# Editing an antibody Fv against translation initiation factor 1A

The target, translation initiation factor 1A: MEIEEIRIRYPEKDEVIGIVEEKLGGAHFRVACTDGKVRLCRIPGAKKRDLWIDLDMVVLVKPWELQPDERGDIVMKYNEQQVRELKRKKLLD

The starting Fv, with heavy (HC) and light (LC) chains each numbered sequentially: VH: EVQLLESGGRLVQPGGSLTLSCAASGFTVSKHRMSWLRQAPGKGLEWVSGIFRVFGFPYYAASVKGRFTISRDNSKNTLYLQMNSLTADDTAVYYCAKESSSDDSGDSFDYWGQGTLVTVSS VL: DIQMTQSPSTLSASVGDRVNITCRASQSVEDFLAWYQQKPGKAPKFLMYKGSTLQTGVPSRFSGSGSGTEFTLTISSLQPDDFATYYCQHSLGTKTTFGQGTKVEIK

Computed backbone of the complex, before any changes:
Amino acid sequence: MEIEEIRIRYPEKDEVIGIVEEKLGGAHFRVACTDGKVRLCRIPGAKKRDLWIDLDMVVLVKPWELQPDERGDIVMKYNEQQVRELKRKKLLD
Amino acid sequence: EVQLLESGGRLVQPGGSLTLSCAASGFTVSKHRMSWLRQAPGKGLEWVSGIFRVFGFPYYAASVKGRFTISRDNSKNTLYLQMNSLTADDTAVYYCAKESSSDDSGDSFDYWGQGTLVTVSS
Amino acid sequence: DIQMTQSPSTLSASVGDRVNITCRASQSVEDFLAWYQQKPGKAPKFLMYKGSTLQTGVPSRFSGSGSGTEFTLTISSLQPDDFATYYCQHSLGTKTTFGQGTKVEIK
């Protein structure tokens, strides 16, 4: 049993958890978000971040200011341990 | 072999209701984004409604929102479209379609059913 | 919503002709554009996606070009099987729209 707390980035007020619904090509992803919205998302600075995103991964999304219900940036992905913690905290079903 | 088979199209009176079905084989409906599209006689293609795979969130064209309900029954591998408050503008051949599985295909539809005709007339 | 406009609406051509069909989007769809072929009484057939990538089984005489707001479908040497109506569709975003169609008729 770990004696340390699981390190996890929780959503800020302007962020939402989502699951990758679809890969659209060209570093575009459709993400089904826990707030009931489905957003077209990109990895910001994709060349700089080196994030590998695939179907069904749990990700943190920051909706765009201009089209917050339709567009967003993928901030990070969660690993399996982090996903279990999100579910325990009722932030993800 | 992927197949989609629509059924339930018929003549209905204005204000009436109708449910369309789309039986799928050769793939699992819940593993793909699915849509209904329609084509009025002599007119072009119009997307009507879709359902996402992960949470099953439905979404609708403005022309049908509030009147139509898309749903799926994963145990029957079947897609449905419940249509209420029908008007003559809803007269069309209705197609169900599977979103393409290719990573680069975007929101395109690689398999379509043969269509089922809905006629709304007094 | 993104509006898709095709030109021409109708095109008369002979077997062997080179034909071009243009599709314009009201705002950039990047390269997320698909083309479909439809014959009377039949469901649409998926021809190509990503503006230029041919679906399996589509003859090489079909090609696509463009990005952003303007796309072109080209048939390099029209065959009898190619007389049909062609539709473009933007494939970016959740609420997709189609062009109004281009009917390719025998001259």

Every structure and binding outcome here is computed by a model rather than measured.

## HC F to Q at position 52, LC G to W at position 93

HC F52 rests against target E21, R30 and V38, and the LC G93 backbone hydrogen-bonds to target R30. How do glutamine and tryptophan fare here?

The variant ranks far lower than the starting design, which remains the reference. The model cannot place it confidently, but lost aromatic packing or crowding at the glycine site could be responsible.

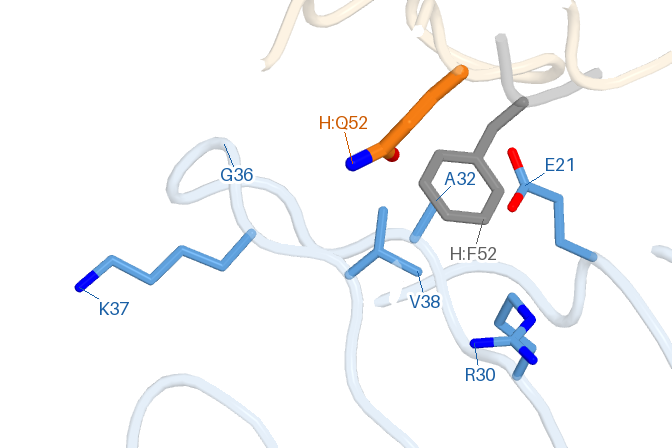
HC F to Q at position 52, with the old side chain gray, the new one orange, and target residues, including E21, R30 and V38, blue. These views use one predicted model apiece and draw its polar contacts as dashes; the text counts only contacts that most of the models share.

## HC S to D at position 100, G to I at position 106

HC S100 has no steady target contact, while HC G106 grazes target E22 and L24. What do aspartate and isoleucine do?

Predicted affinity is higher, and this variant becomes the reference. HC D100 still lacks a steady contact and HC I106 only brushes target L24, so the contacts do not explain the gain.

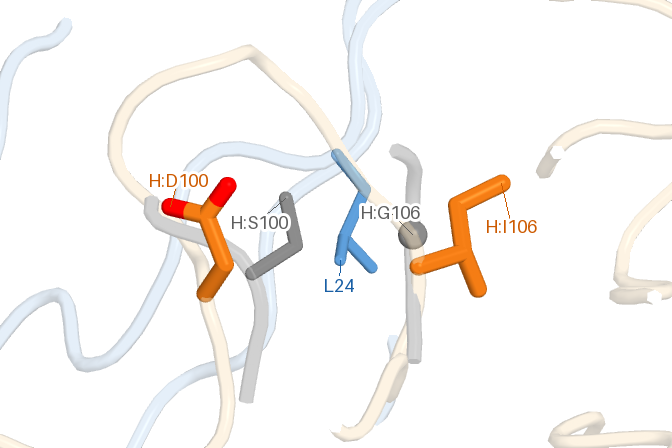
HC S to D at position 100 and G to I at position 106, with target L24.

## HC R to K at position 53, S to N at position 105

HC R53 hydrogen-bonds to the backbone of target V20 and E21 and forms a salt bridge with target D56. HC S105 skims target K23 and L24. How do lysine and asparagine compare?

This is a much poorer predicted binder, with no reliable pose. Lysine keeps the charge but may be unable to reproduce arginine's spread of hydrogen bonds.

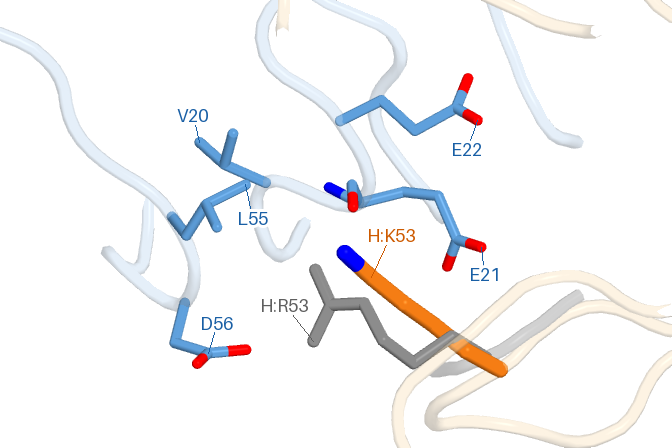
HC K53 overlaid on the reference pose, with target V20, E21 and D56.

## HC R to Y at position 53, D to Q at position 107

HC R53 pairs with target D56, and HC D107 pairs with target R30 while sitting near the like-charged target E22. What if both become neutral?

The edits are predicted to diminish binding sharply. No trustworthy pose emerges, and removing the charges behind both salt bridges is a plausible cause.

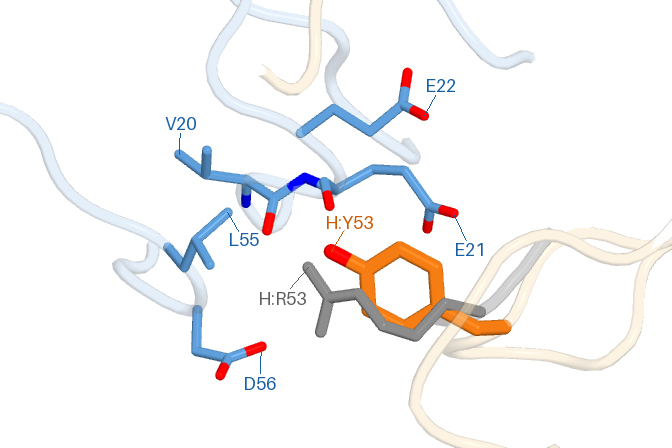
HC Y53 overlaid on the reference pose, with target V20, E21 and D56.

## HC F to S at position 52, F to I at position 55, LC L to W at position 92

HC F52 covers target E21, R30 and V38, HC F55 covers target I19 and A32, and LC L92 grazes target L40 and R71. What follows from resizing all three?

By the model, the variant is far less likely to bind, and its placement is uncertain. Losing two rings probably strips packing from the target's strands.

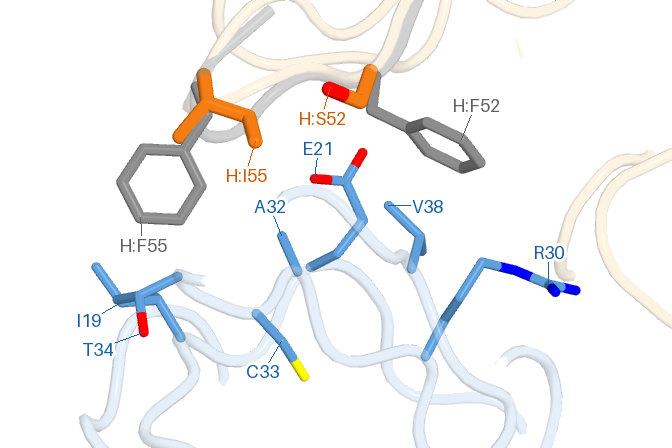
HC S52 and I55 overlaid on the reference pose, with target I19, A32 and V38.

## HC R to K at position 33, D to E at position 104

HC R33 forms a salt bridge with target E22 but lies near the positive target R30. HC D104 lightly meets target K23 and G25. Do charge-preserving edits matter?

The ranking is about level, and the reference stays. HC K33 loses the bridge and HC F52 its packing with target R30. Perhaps in compensation, HC E104 lies against target L24 and G25, bonding to the latter's backbone, and HC S105 hydrogen-bonds to target E22.

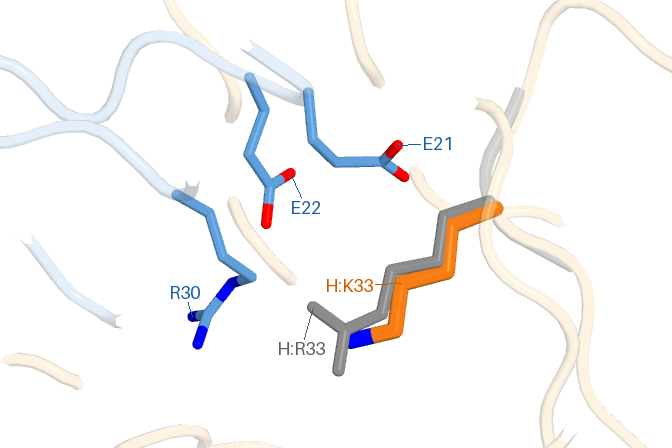
HC R to K at position 33, with target E21, E22 and R30.

## HC R to Y at position 33, F to L at position 55

HC R33 pairs with target E22, and HC F55 sits on target I19 and A32. What happens with tyrosine and leucine?

Predicted affinity is much lower, and the model settles on no clear pose. Leucine may cover the hydrophobic patch less fully, though the two edits cannot be separated here.

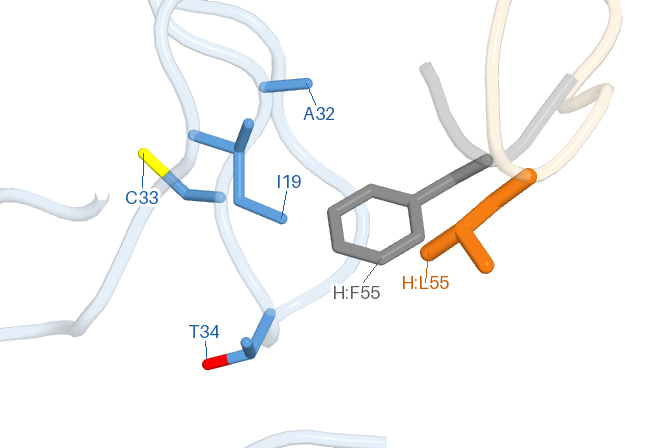
HC L55 overlaid on the reference pose, with target I19 and A32.

## HC R to I at position 53, E to Y at position 99, LC G to N at position 93

HC R53 holds target V20, E21 and D56, HC E99 lies near the like-charged target E22, and LC G93 bonds to target R30. How does replacing them play out?

The variant ranks far lower. HC I53 keeps only its packing and backbone bond with target E21, HC Y99 has no steady partner, and LC N93 merely brushes target E70. The lost polar contacts likely outweigh any relief of repulsion.

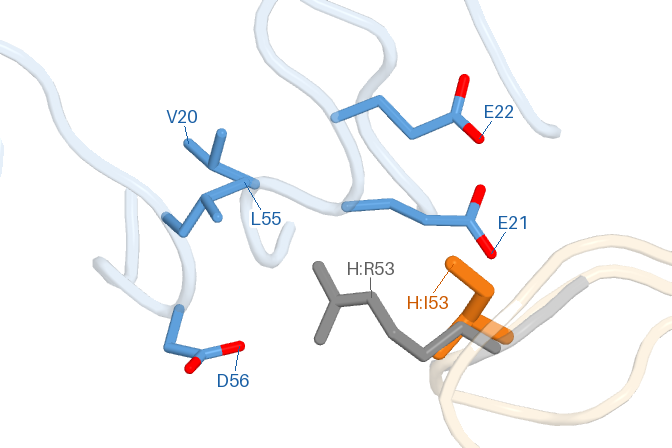
HC R to I at position 53, with target V20, E21 and D56.

## HC F to L at position 52, LC F to Y at position 32

HC F52 lies against target E21, R30 and V38, and LC F32 against target L24 and L40. What comes of leucine and tyrosine?

The result is a far poorer predicted binder without a dependable pose. HC position 52 may need a flat ring, although the added LC hydroxyl could also contribute.

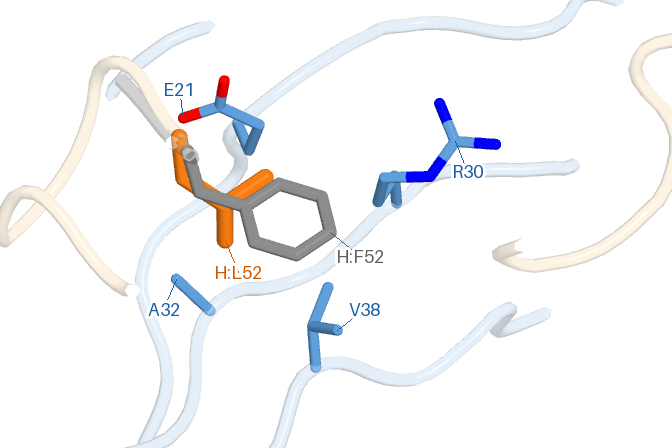
HC F to L at position 52, with target E21, R30 and V38.

## HC E to S at position 99, I to G at position 106, D to E at position 107

HC E99 and D107 both sit near the acidic target E22, with HC D107 also bridging to target R30. HC I106 grazes target L24. What does reworking this loop do?

It is predicted to boost binding, and all three edits enter the reference. The new residues touch the target lightly at most. However, HC S101 gains a backbone bond to target K23 and packing with target L55, while HC D104 bonds to the target G25 backbone. Reduced repulsion may let the loop settle better.

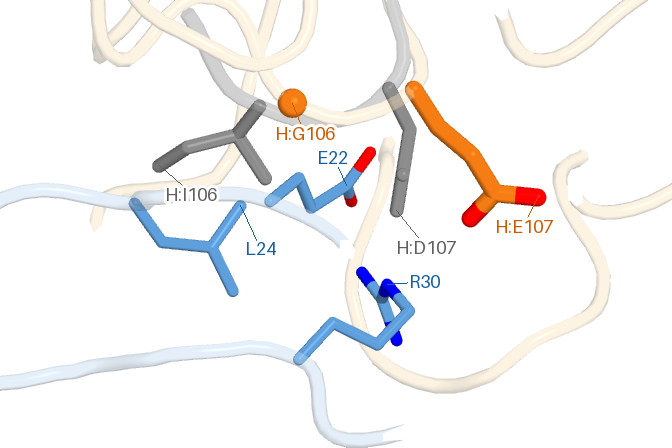
HC D to E at position 107 and I to G at position 106, with target E22, L24 and R30.

## HC F to Q at position 57, S to D at position 101, LC F to M at position 32

HC F57 covers target G36 and V38, HC S101 contacts target E21, E22, K23 and L55, and LC F32 meets target L24. How do the replacements perform?

Binding becomes much less likely, by the model. LC M32 keeps its contact, but HC Q57 only skims the surface and HC D101 disengages, possibly repelled by the target's glutamates.

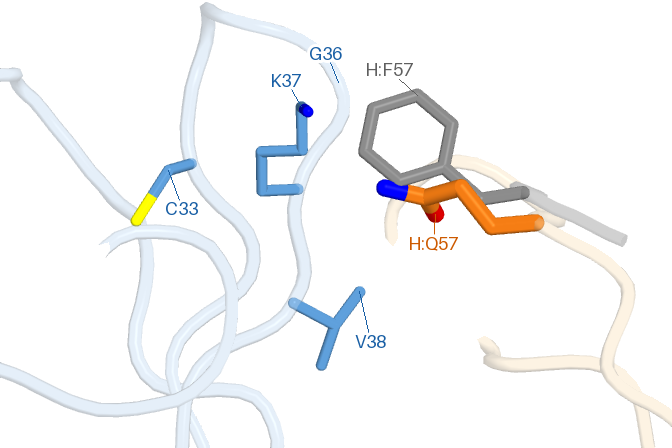
HC F to Q at position 57, with target G36, K37 and V38.

## HC S to H at position 101, LC G to R at position 93

HC S101 hydrogen-bonds to the backbone of target E21 and K23, and LC G93 to target R30. What do larger side chains bring?

They rank far lower. HC H101 keeps only its packing with target L55, and LC R93 finds no steady partner. Bulk may disturb these close hydrogen bonds.

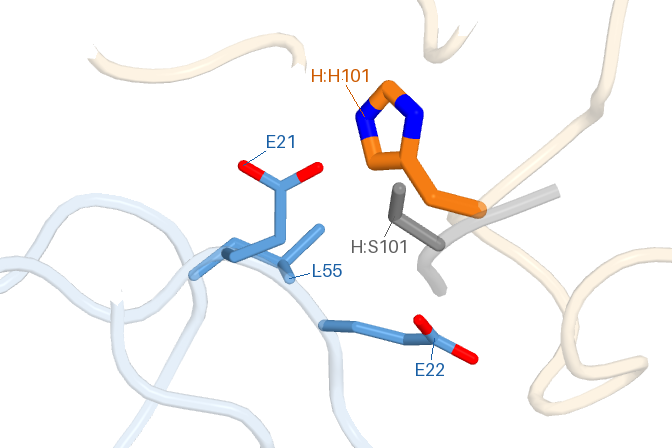
HC S to H at position 101, with target E21, E22 and L55.

## HC R to K at position 53, D to F at position 104, LC E to H at position 30

HC R53 bridges to target D56, HC D104 engages target L24 and G25, and LC E30 pairs with target R71. What is the effect of exchanging them?

Predicted affinity is far lower, with no convincing placement. Disturbing several polar anchors together is a likely reason.

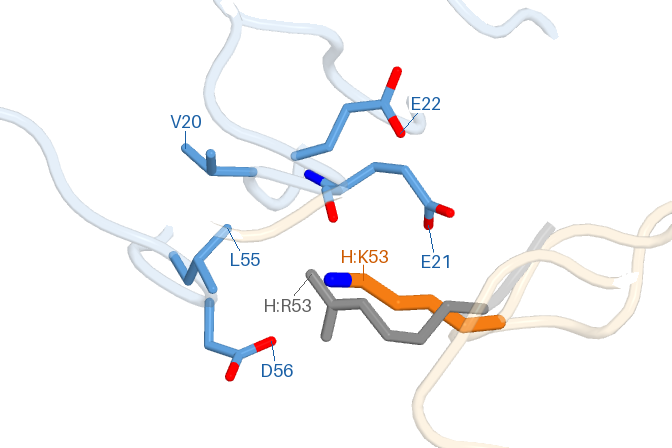
HC K53 overlaid on the reference pose, with target V20, E21 and D56.

## LC F to L at position 32, K to R at position 50

LC F32 leans on target L24, and LC K50 hydrogen-bonds to that residue's backbone. Where do leucine and arginine leave the design?

Predicted binding is essentially unchanged, so the reference stays. LC R50 keeps the bond, LC L32 makes lighter contact, and HC D104 loses its bond to target G25. This region seems to tolerate some change.

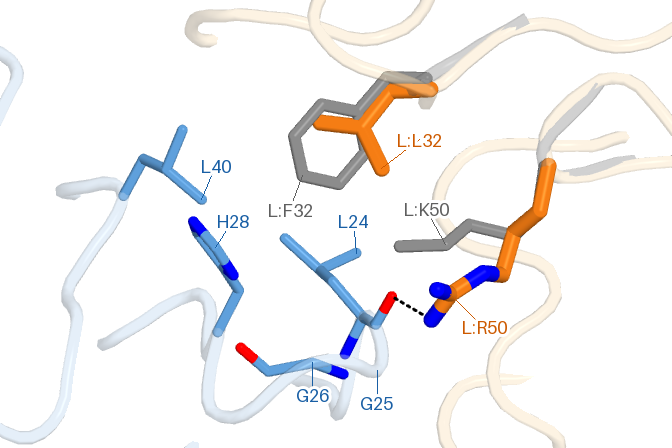
LC F to L at position 32 and K to R at position 50, with target L24, H28 and L40.

## HC R to L at position 53, F to M at position 55, S to G at position 101

HC R53 and S101 both bond to the target backbone around E21, while HC F55 covers target I19 and A32. How does the design respond?

It becomes a much poorer predicted binder that the model cannot dock with confidence. Leucine and glycine offer no side-chain hydrogen bonds, which may loosen the hold on this strand.

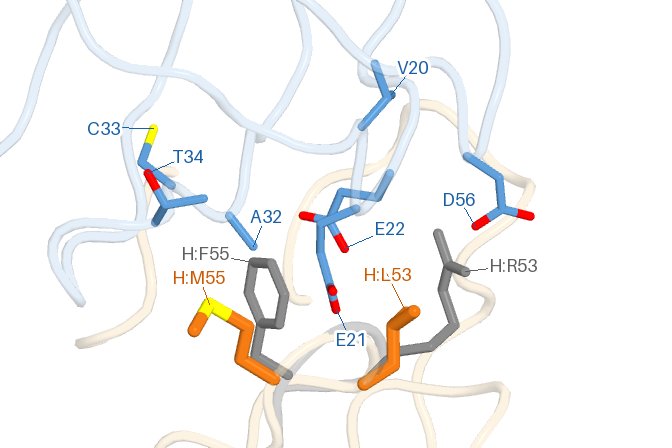
HC L53 and M55 overlaid on the reference pose, with target E21, A32 and D56.

## HC F to E at position 52, LC K to Q at position 50, LC G to Y at position 93

HC F52 rests on target E21, R30 and V38, while LC K50 and G93 bond to target L24 and R30 respectively. What do these edits yield?

They are predicted to diminish binding greatly. LC Q50 keeps its bond, and LC Y93 trades target R30 for Q67, E70 and R71. HC E52 puts negative charge beside target E21, which may be why HC R53 and V54 lose their backbone bonds to it.

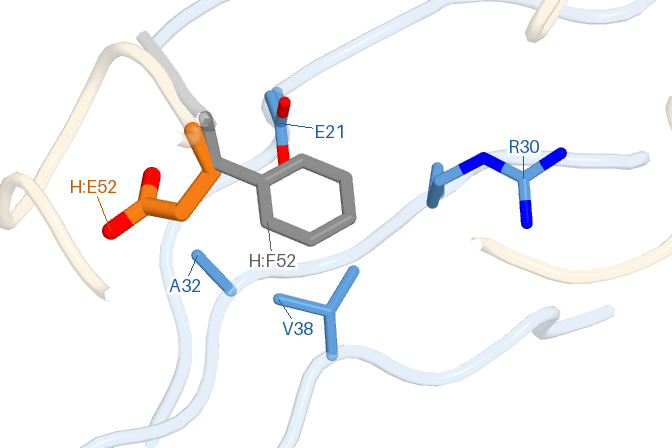
HC F to E at position 52, with target E21, R30 and V38.

## HC R to Y at position 33, LC T to A at position 94

HC R33 pairs with target E22 near the like-charged target R30, and LC T94 touches target V38. How do tyrosine and alanine fare?

The variant ranks higher and becomes the reference. Both new residues make only glancing contact, but HC F57 gains packing with target A32, and HC Y59 lies against target V38 and bonds to its backbone. HC S101 lets go of target K23 and L55.

Less repulsion at target R30 may help the neighboring loop seat. The result also points to HC L55 as the likelier cause of the earlier drop with HC Y33, although the reference differs.

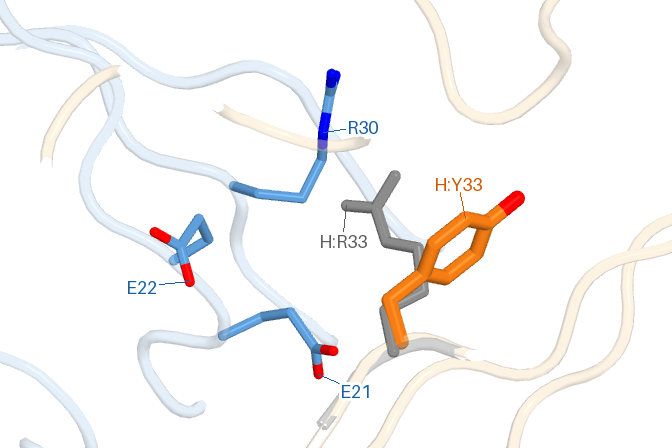
HC R to Y at position 33, with target E21, E22 and R30.

## What does this target want from a binder?

The last variant is the best overall and ranks far higher than the start. It carries HC Y33, S99, D100 and E107 and LC A94, with HC position 106 back to glycine.

Its sequence: VH: EVQLLESGGRLVQPGGSLTLSCAASGFTVSKHYMSWLRQAPGKGLEWVSGIFRVFGFPYYAASVKGRFTISRDNSKNTLYLQMNSLTADDTAVYYCAKSDSSDDSGESFDYWGQGTLVTVSS VL: DIQMTQSPSTLSASVGDRVNITCRASQSVEDFLAWYQQKPGKAPKFLMYKGSTLQTGVPSRFSGSGSGTEFTLTISSLQPDDFATYYCQHSLGAKTTFGQGTKVEIK

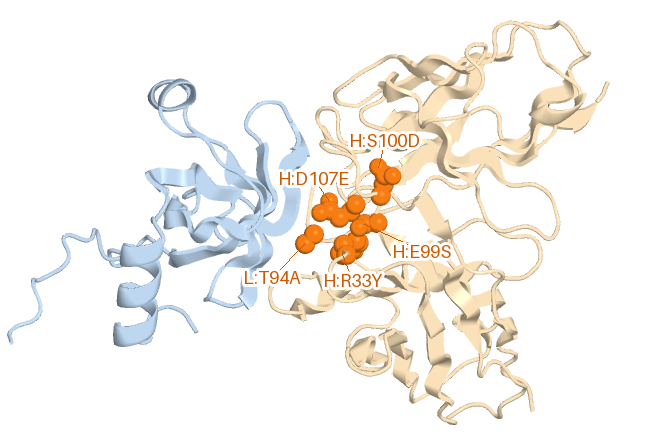
The final complex, with the target pale blue, the binder pale orange, and side chains that differ from the start as orange spheres.

The predictions favor an intact second HC binding loop. Aromatic HC F52, F55 and F57, with HC V54 and Y59, cover the target's strands around I19, E21, A32 and V38. Arginine at HC position 53 ties the target backbone and D56 to that loop.

Around this core, they favor acids facing the target's basic residues: HC D103 with target K23, HC E107 with target R30, and LC E30 with target R71. HC D104 and LC K50 bond to the target backbone near L24, beside a hydrophobic residue at LC position 32.

The gains come with edits outside the core, including neutral residues at HC positions 33 and 99. The predictions disfavor replacing the core phenylalanines or arginine, adding acid beside target E21 and E22, and changing the small HC S101 or LC G93. Because every variant combines edits, each position's role remains an inference.